Mutating a nanobody against Enhancer of rudimentary homolog

The target is Enhancer of rudimentary homolog from Monodopsidaceae: MASRHTILLVQPTRAASSRTFFDFPTVYEAMDEVVKMYEKQLKQLNPSIPHITYDITHLLRFVDDLVDLSALVFDPRTKQYSPHSKEWVKSKIYENLKQQAGGGR

The starting nanobody, numbered sequentially rather than by an antibody scheme: QVQLVESGGGLVQPGGSLRLSCVASGFTVRYSIMNWFRQAPGKEREFVAGVMGFSGDPYYADSVKGRFTVSRDDAKNTVYLQMNSLKPEDTGVYYCKRDHIIVSSGLWGQGTQVTVSS

Here is the predicted structure of the unmutated complex.
Amino acid sequence: MASRHTILLVQPTRAASSRTFFDFPTVYEAMDEVVKMYEKQLKQLNPSIPHITYDITHLLRFVDDLVDLSALVFDPRTKQYSPHSKEWVKSKIYENLKQQAGGGR
Amino acid sequence: QVQLVESGGGLVQPGGSLRLSCVASGFTVRYSIMNWFRQAPGKEREFVAGVMGFSGDPYYADSVKGRFTVSRDDAKNTVYLQMNSLKPEDTGVYYCKRDHIIVSSGLWGQGTQVTVSS
């Protein structure tokens, strides 16, 4: 399968200086990075909780709380990057998580 | 079918060490939240240590920090608990548990007995 190079554009806070980007060889790896960002935030907040868990609702709220999130995905047919919204990113994260939970199909 | 199998428990003197293993079948431990719990006789299961699915970051109960280390070997689909400086209060059945943010119920292993006694 051809690589769909993916760029995540993220602004976590209202400050323009918080803007950053990450790039990945595939859409799936980009979606994994969003989940990883949330997990690192959870770890920093958890010295008093006996164990750490979260569910999809918590993750999607974290994504909604980002001031901005979008993806640019390379389309090999047009040789251009197609822009995708935060809502598209949320749906791709969910699809990716479902695939990982079942160990495949 | 999905399954967790713990091993490596035994009888050890105070101050000794044990390494527990949790081998997973039917799913990949990478991307799951993998936790160790323990249960002493007459007590509820209590959290010991865990590893985050995506970041791989470990986290610990205060009672074991500095003495226990949790780790994950993705190639062997196995989670480990290295237990050092063991104390009698560490005695109990140690359970591996998988949590996943989409799958609603956790999966438990059968447990492995750890006894710390002189």

All structures and changes in binding described here are computed predictions, not measurements.

What happens when the nanobody's CDR2 loop changes from F to E at position 54? The variant is predicted to bind far more weakly, so the starting design remains the baseline. F54 rests against the target's D32, V35, K36, E39, L97 and Q100, whereas the mutant has no reliable pose. Glutamate probably suffers from losing that nonpolar contact and bringing negative charge near the target's D32 and E39.

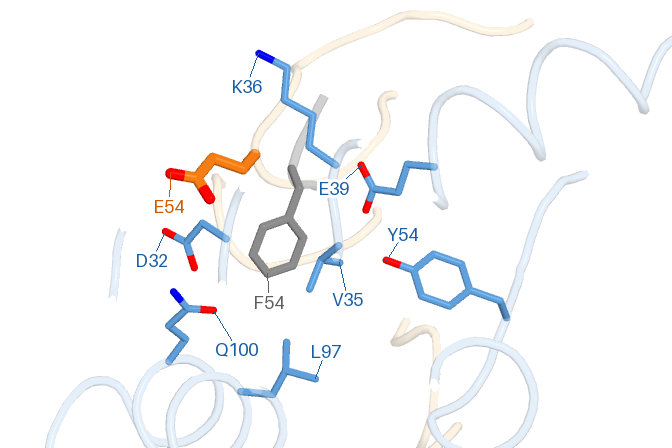
F to E at position 54, overlaid on the baseline pose near the target's D32, V35, E39 and L97, with the old side chain gray, the new one orange and target residues blue. Each close-up shows one of several predicted models, with close polar atoms joined by dashes; a bond that most other predictions lack is treated as absent in the text.

How does the nanobody fare with D to Q at position 57, R to K at 98, D to Y at 99 and I to E at 102? It is far inferior by the score and cannot be placed confidently. The step removes D57's salt bridge to the target's K40 and puts a charge where I102 meets the target's I56, Y94 and L97. Either could hurt, but the mutations are not tested separately.

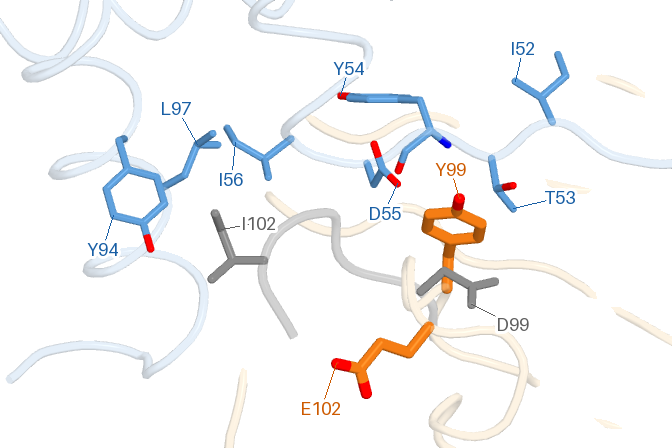
I to E at position 102 and D to Y at 99, overlaid on the baseline pose near the target's T53, I56, Y94 and L97.

Does T to N at position 28, in CDR1, make a difference? Predicted binding is about the same, and the baseline stays. T28 has no lasting contact, and N28 only grazes the target's Q100, apparently too little to matter.

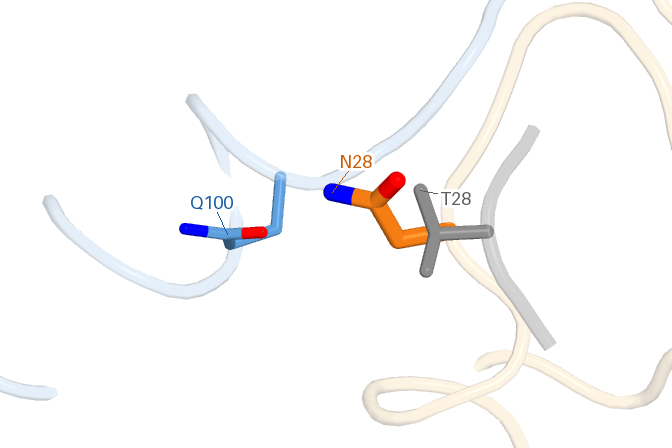
T to N at position 28, with the target's Q100.

What about S to Y at position 55? This is expected to be a much weaker binder, with no dependable pose. S55 hydrogen-bonds to the target's E39 through both backbone and side chain, and lies against its K40. A large ring probably cannot reproduce serine's close polar fit.

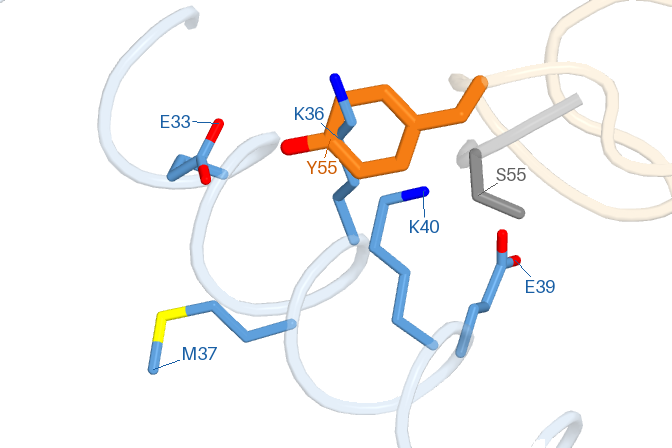
S to Y at position 55, overlaid on the baseline pose near the target's K36, E39 and K40.

Suppose the step combines Y to E at position 31, G to L at 53, D to Q at 57 and I to L at 101? Predicted binding is far weaker, and the placement is uncertain. In the baseline, Y31 touches the target's Q100, G53 skims its E39, D57 pairs with its K40, and I101 lies along its Y54, D55 and L97. With all these disturbed, no single cause can be assigned.

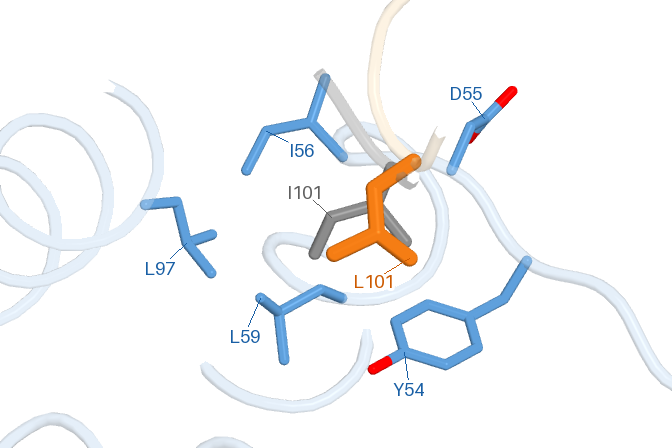
I to L at position 101, overlaid on the baseline pose near the target's Y54, I56 and L97.

What follows from T to N at position 28, G to S at 53, F to L at 54 and I to V at 102? The variant is predicted to bind more tightly and becomes the baseline. N28 now hydrogen-bonds to the target's Q100, and S53 to its E39. The smaller L54 keeps the target's D32, V35 and K36 and the backbone bond to E39, while V102 retains the old hydrophobic contacts and adds the target's K98.

Elsewhere, the nanobody's Y31 gains a hydrogen bond to the target's D32, and its N35 one to the target's H51. These polar contacts may explain the gain, but credit belongs to the group, and N28 alone made no clear difference.

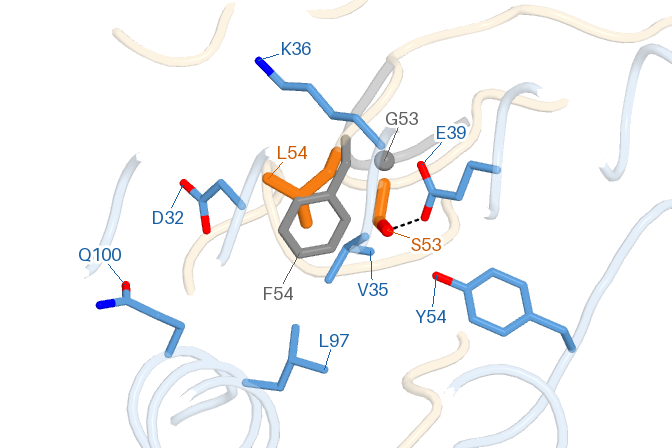
F to L at position 54 and G to S at 53, with the target's D32, V35, K36 and E39.

Next, what of S to R at position 55, P to R at 58, Y to R at 59 and V to L at 102? The score rates this far inferior, and no convincing pose emerges. The baseline's S55, P58 and Y59 hydrogen-bond to the target's E39, K43 and I52 backbone, respectively. Arginines may crowd this stretch and repel the target's K40 and K43, although the larger L102 could also contribute.

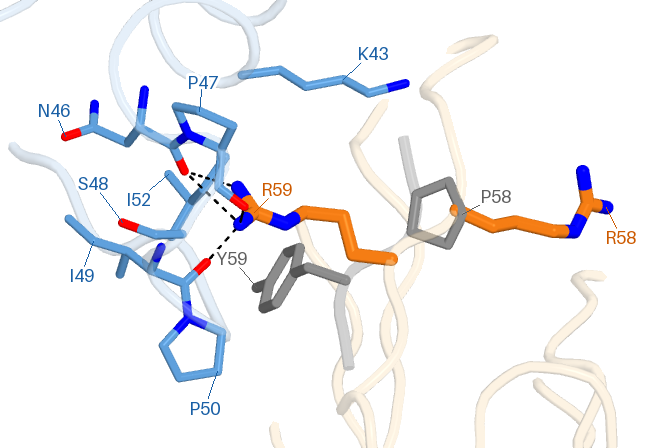
Y to R at position 59 and P to R at 58, with the target's K43, P50 and I52.

How do Y to L at position 31, S to K at 55, D to E at 57 and I to T at 101 work together? A much weaker binder is expected, again without a trustworthy pose. Leucine cannot make Y31's hydrogen bond to the target's D32, lysine replaces a serine bonded to its E39, and threonine offers its I56 and L97 less nonpolar surface. Their individual costs are unknown.

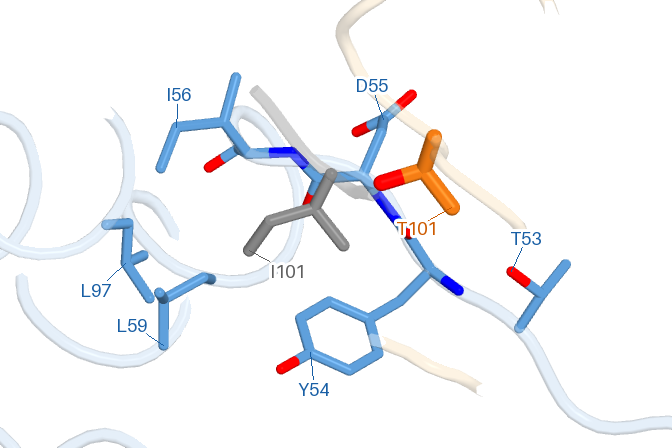
I to T at position 101, overlaid on the baseline pose near the target's Y54, I56 and L97.

What does Y to R at position 31 do alone? It is predicted to bind far more weakly, with no settled pose. Arginine could in principle pair with the target's D32, but tyrosine both hydrogen-bonds to that residue and lies against the target's Q100. The site seems to need a ring with a hydroxyl more than a complementary charge.

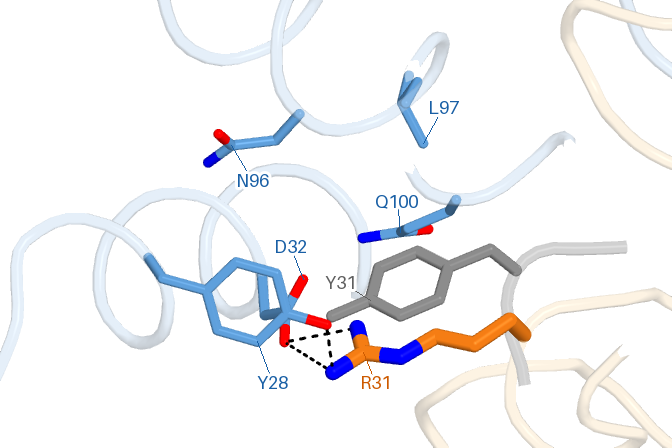
Y to R at position 31, with the target's D32, L97 and Q100.

And P to T at position 58? The result is superior by the score and becomes the baseline. Both residues make the same backbone hydrogen bond to the target's K43. The neighboring Y59 shifts onto the target's K43 and P50, giving up H51 and its bond to the I52 backbone. Removing proline may let the loop settle, though the contacts do not clearly explain the gain.

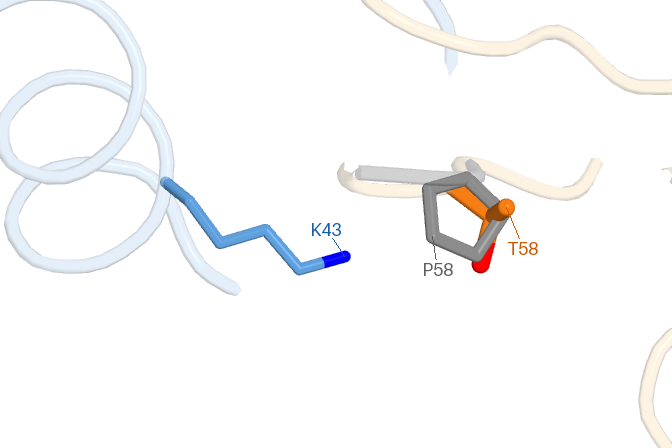
P to T at position 58, with the target's K43.

What is the effect of S to L at position 55? Binding is predicted to weaken, and the baseline stands. L55 touches the target's K36, E39 and K40 and keeps the backbone bond to E39, but loses the side-chain bond. The nanobody's R30 also approaches the like-charged target K36. As with tyrosine, extra bulk seems a poor substitute for serine's well-placed hydroxyl.

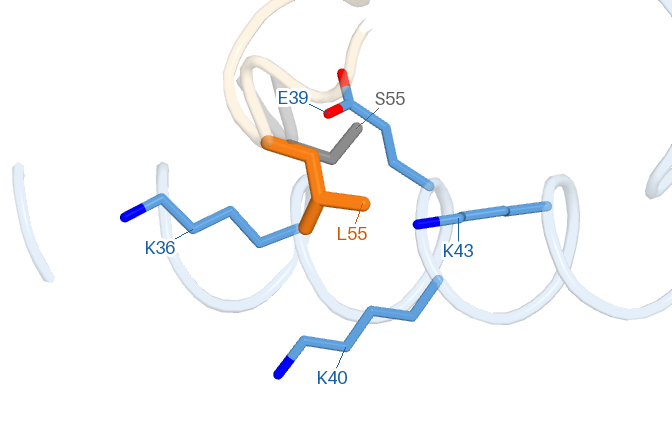
S to L at position 55, with the target's K36, E39 and K40.

How does I to M at position 101, in CDR3, compare? It is expected to be a weaker binder. Methionine reaches the target's L59 but loses the backbone-to-backbone hydrogen bond with its I56. The nanobody's R30 and Y31 also lose their hold on the target's D32. The longer, unbranched chain may shift the binder, so reaching further need not help.

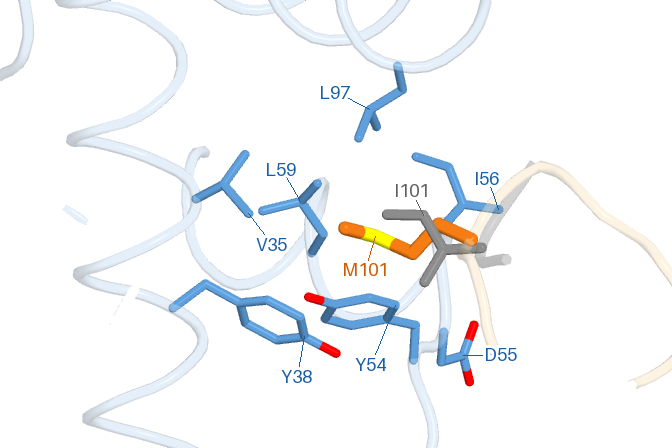
I to M at position 101, with the target's Y54, I56, L59 and L97.

What comes of G to D at position 26, F to L at 27, Y to M at 31 and S to T at 55? The variant scores as far inferior and lacks a reliable pose. G26 had a backbone bond to the target's G103, and F27 lightly touched that same tail. Changes there, the loss of Y31's hydroxyl and an added methyl beside the target's E39 are all possible causes.

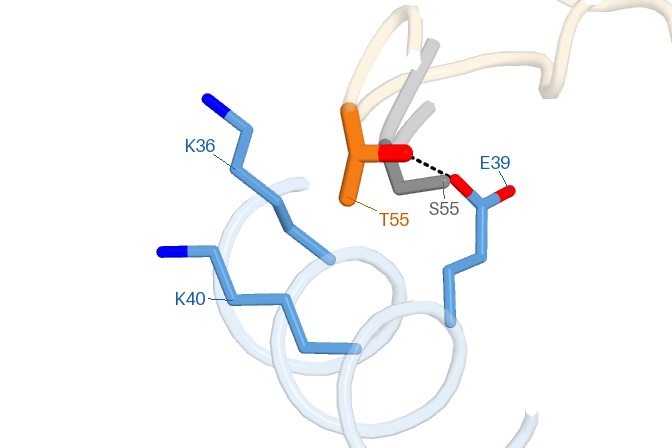
S to T at position 55, with the target's K36, E39 and K40.

What happens with H to A at position 100? Tighter binding is predicted, and this becomes the baseline. H100 hydrogen-bonds to the backbone of the target's L97 and touches its A101, whereas alanine makes no lasting contact. The nanobody's Y31, however, now reaches the target's L97. Histidine may have been in its way, so a residue with contacts is not necessarily an asset.

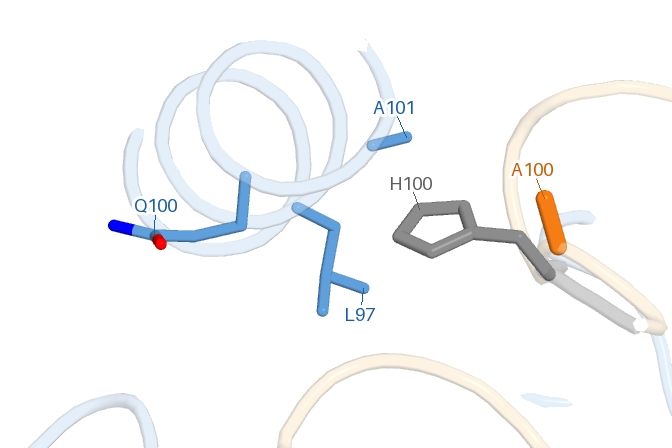
H to A at position 100, with the target's L97, Q100 and A101.

Now what about I to G at position 101? It is predicted to bind much more weakly. Glycine only brushes the target's Y54 and D55, losing the contacts with I56 and L97 and the backbone bond to I56. CDR1 contacts rearrange too. Together with methionine, this suggests that isoleucine's branched shape both fills the site and steadies the backbone pairing.

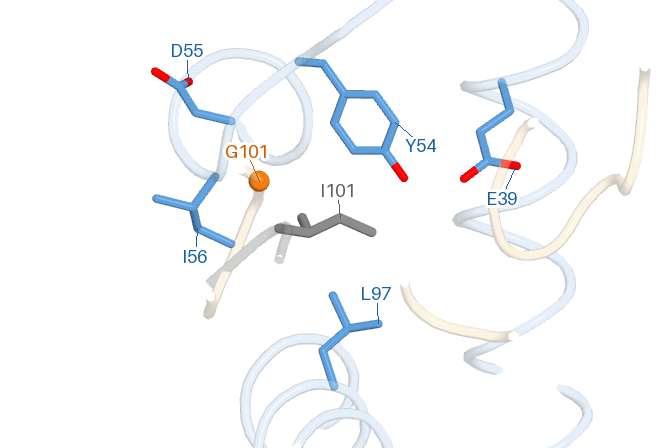
I to G at position 101, with the target's Y54, D55, I56 and L97.

Where do Y to F at position 31, S to A at 53, S to G at 104 and G to T at 106 lead? They give a design far inferior by the score. F31 keeps only the target's Q100, losing D32 and L97, and A53 bonds to the target's E39 through its backbone instead of a side chain. Positions 104 and 106 make no lasting contact before or after. The missing hydroxyls at 31 and 53 are plausible causes, though neither is isolated.

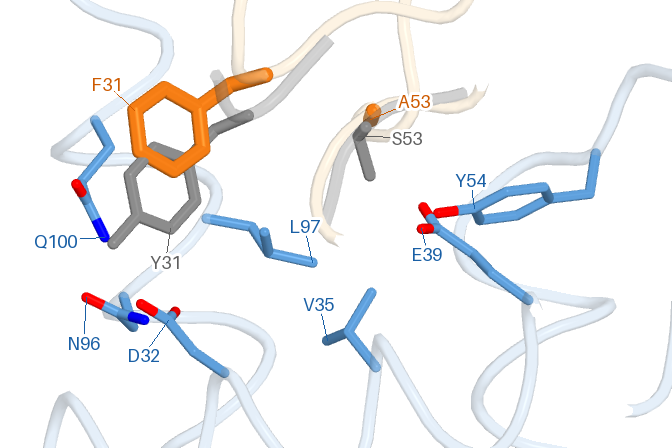
Y to F at position 31 and S to A at 53, with the target's D32, E39, L97 and Q100.

What results from N to T at position 28, L to F at 54, D to E at 99 and S to P at 104? A far weaker binder is expected. T28 keeps the hydrogen bonds to the target's Q100, E99 adds one to its H51, and P104 stays clear of it. F54 reaches the target's L97, while the nanobody's Y31 loses both that residue and D32. The larger ring may displace Y31, but the other mutations could share responsibility.

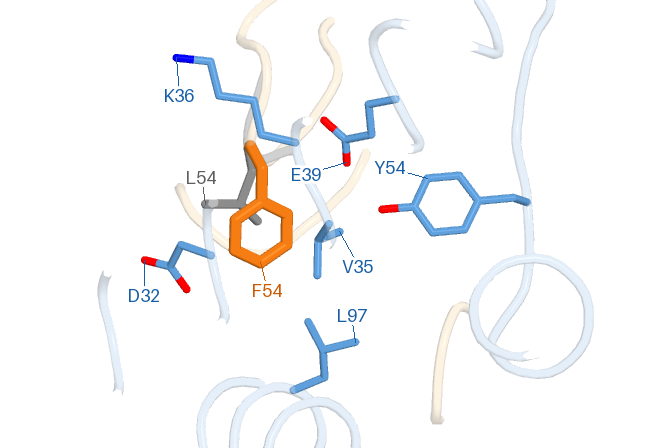
L to F at position 54, with the target's D32, V35, E39 and L97.

The best design carries N28, S53, L54, T58, A100 and V102, has a confidently modelled interface, and is predicted to bind far more tightly than the start: QVQLVESGGGLVQPGGSLRLSCVASGFNVRYSIMNWFRQAPGKEREFVAGVMSLSGDTYYADSVKGRFTVSRDDAKNTVYLQMNSLKPEDTGVYYCKRDAIVVSSGLWGQGTQVTVSS

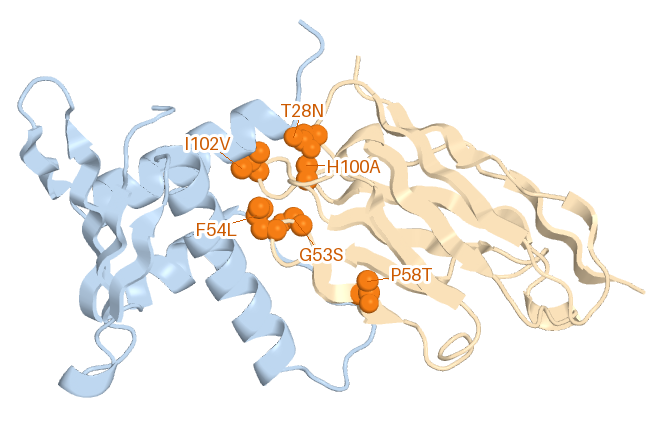
The final complex, with the target pale blue, the nanobody pale orange and side chains that differ from the start as orange spheres.

For this target, the predictions favor branched hydrophobic residues in CDR3: I101 against the target's Y54, I56 and L97, with its backbone paired to I56, and V102 against the target's I56, Y94 and L97. In CDR1 they favor Y31, bonded to the target's D32 and resting on its L97 and Q100, with a small residue at nanobody position 100 apparently leaving it room. In CDR2 they favor serines at 53 and 55 for the target's E39, a moderately sized nonpolar residue at 54, and threonine over proline at 58. The framework's F37 and F47 cover the target's H51, but were never varied.

The predictions argue against negative charge at nanobody position 54, bulk at 55, arginine at 31, and lengthening or removing the side chain at 101. Support for N28, S53, L54 and V102 is less direct, because they improve the score only as a group.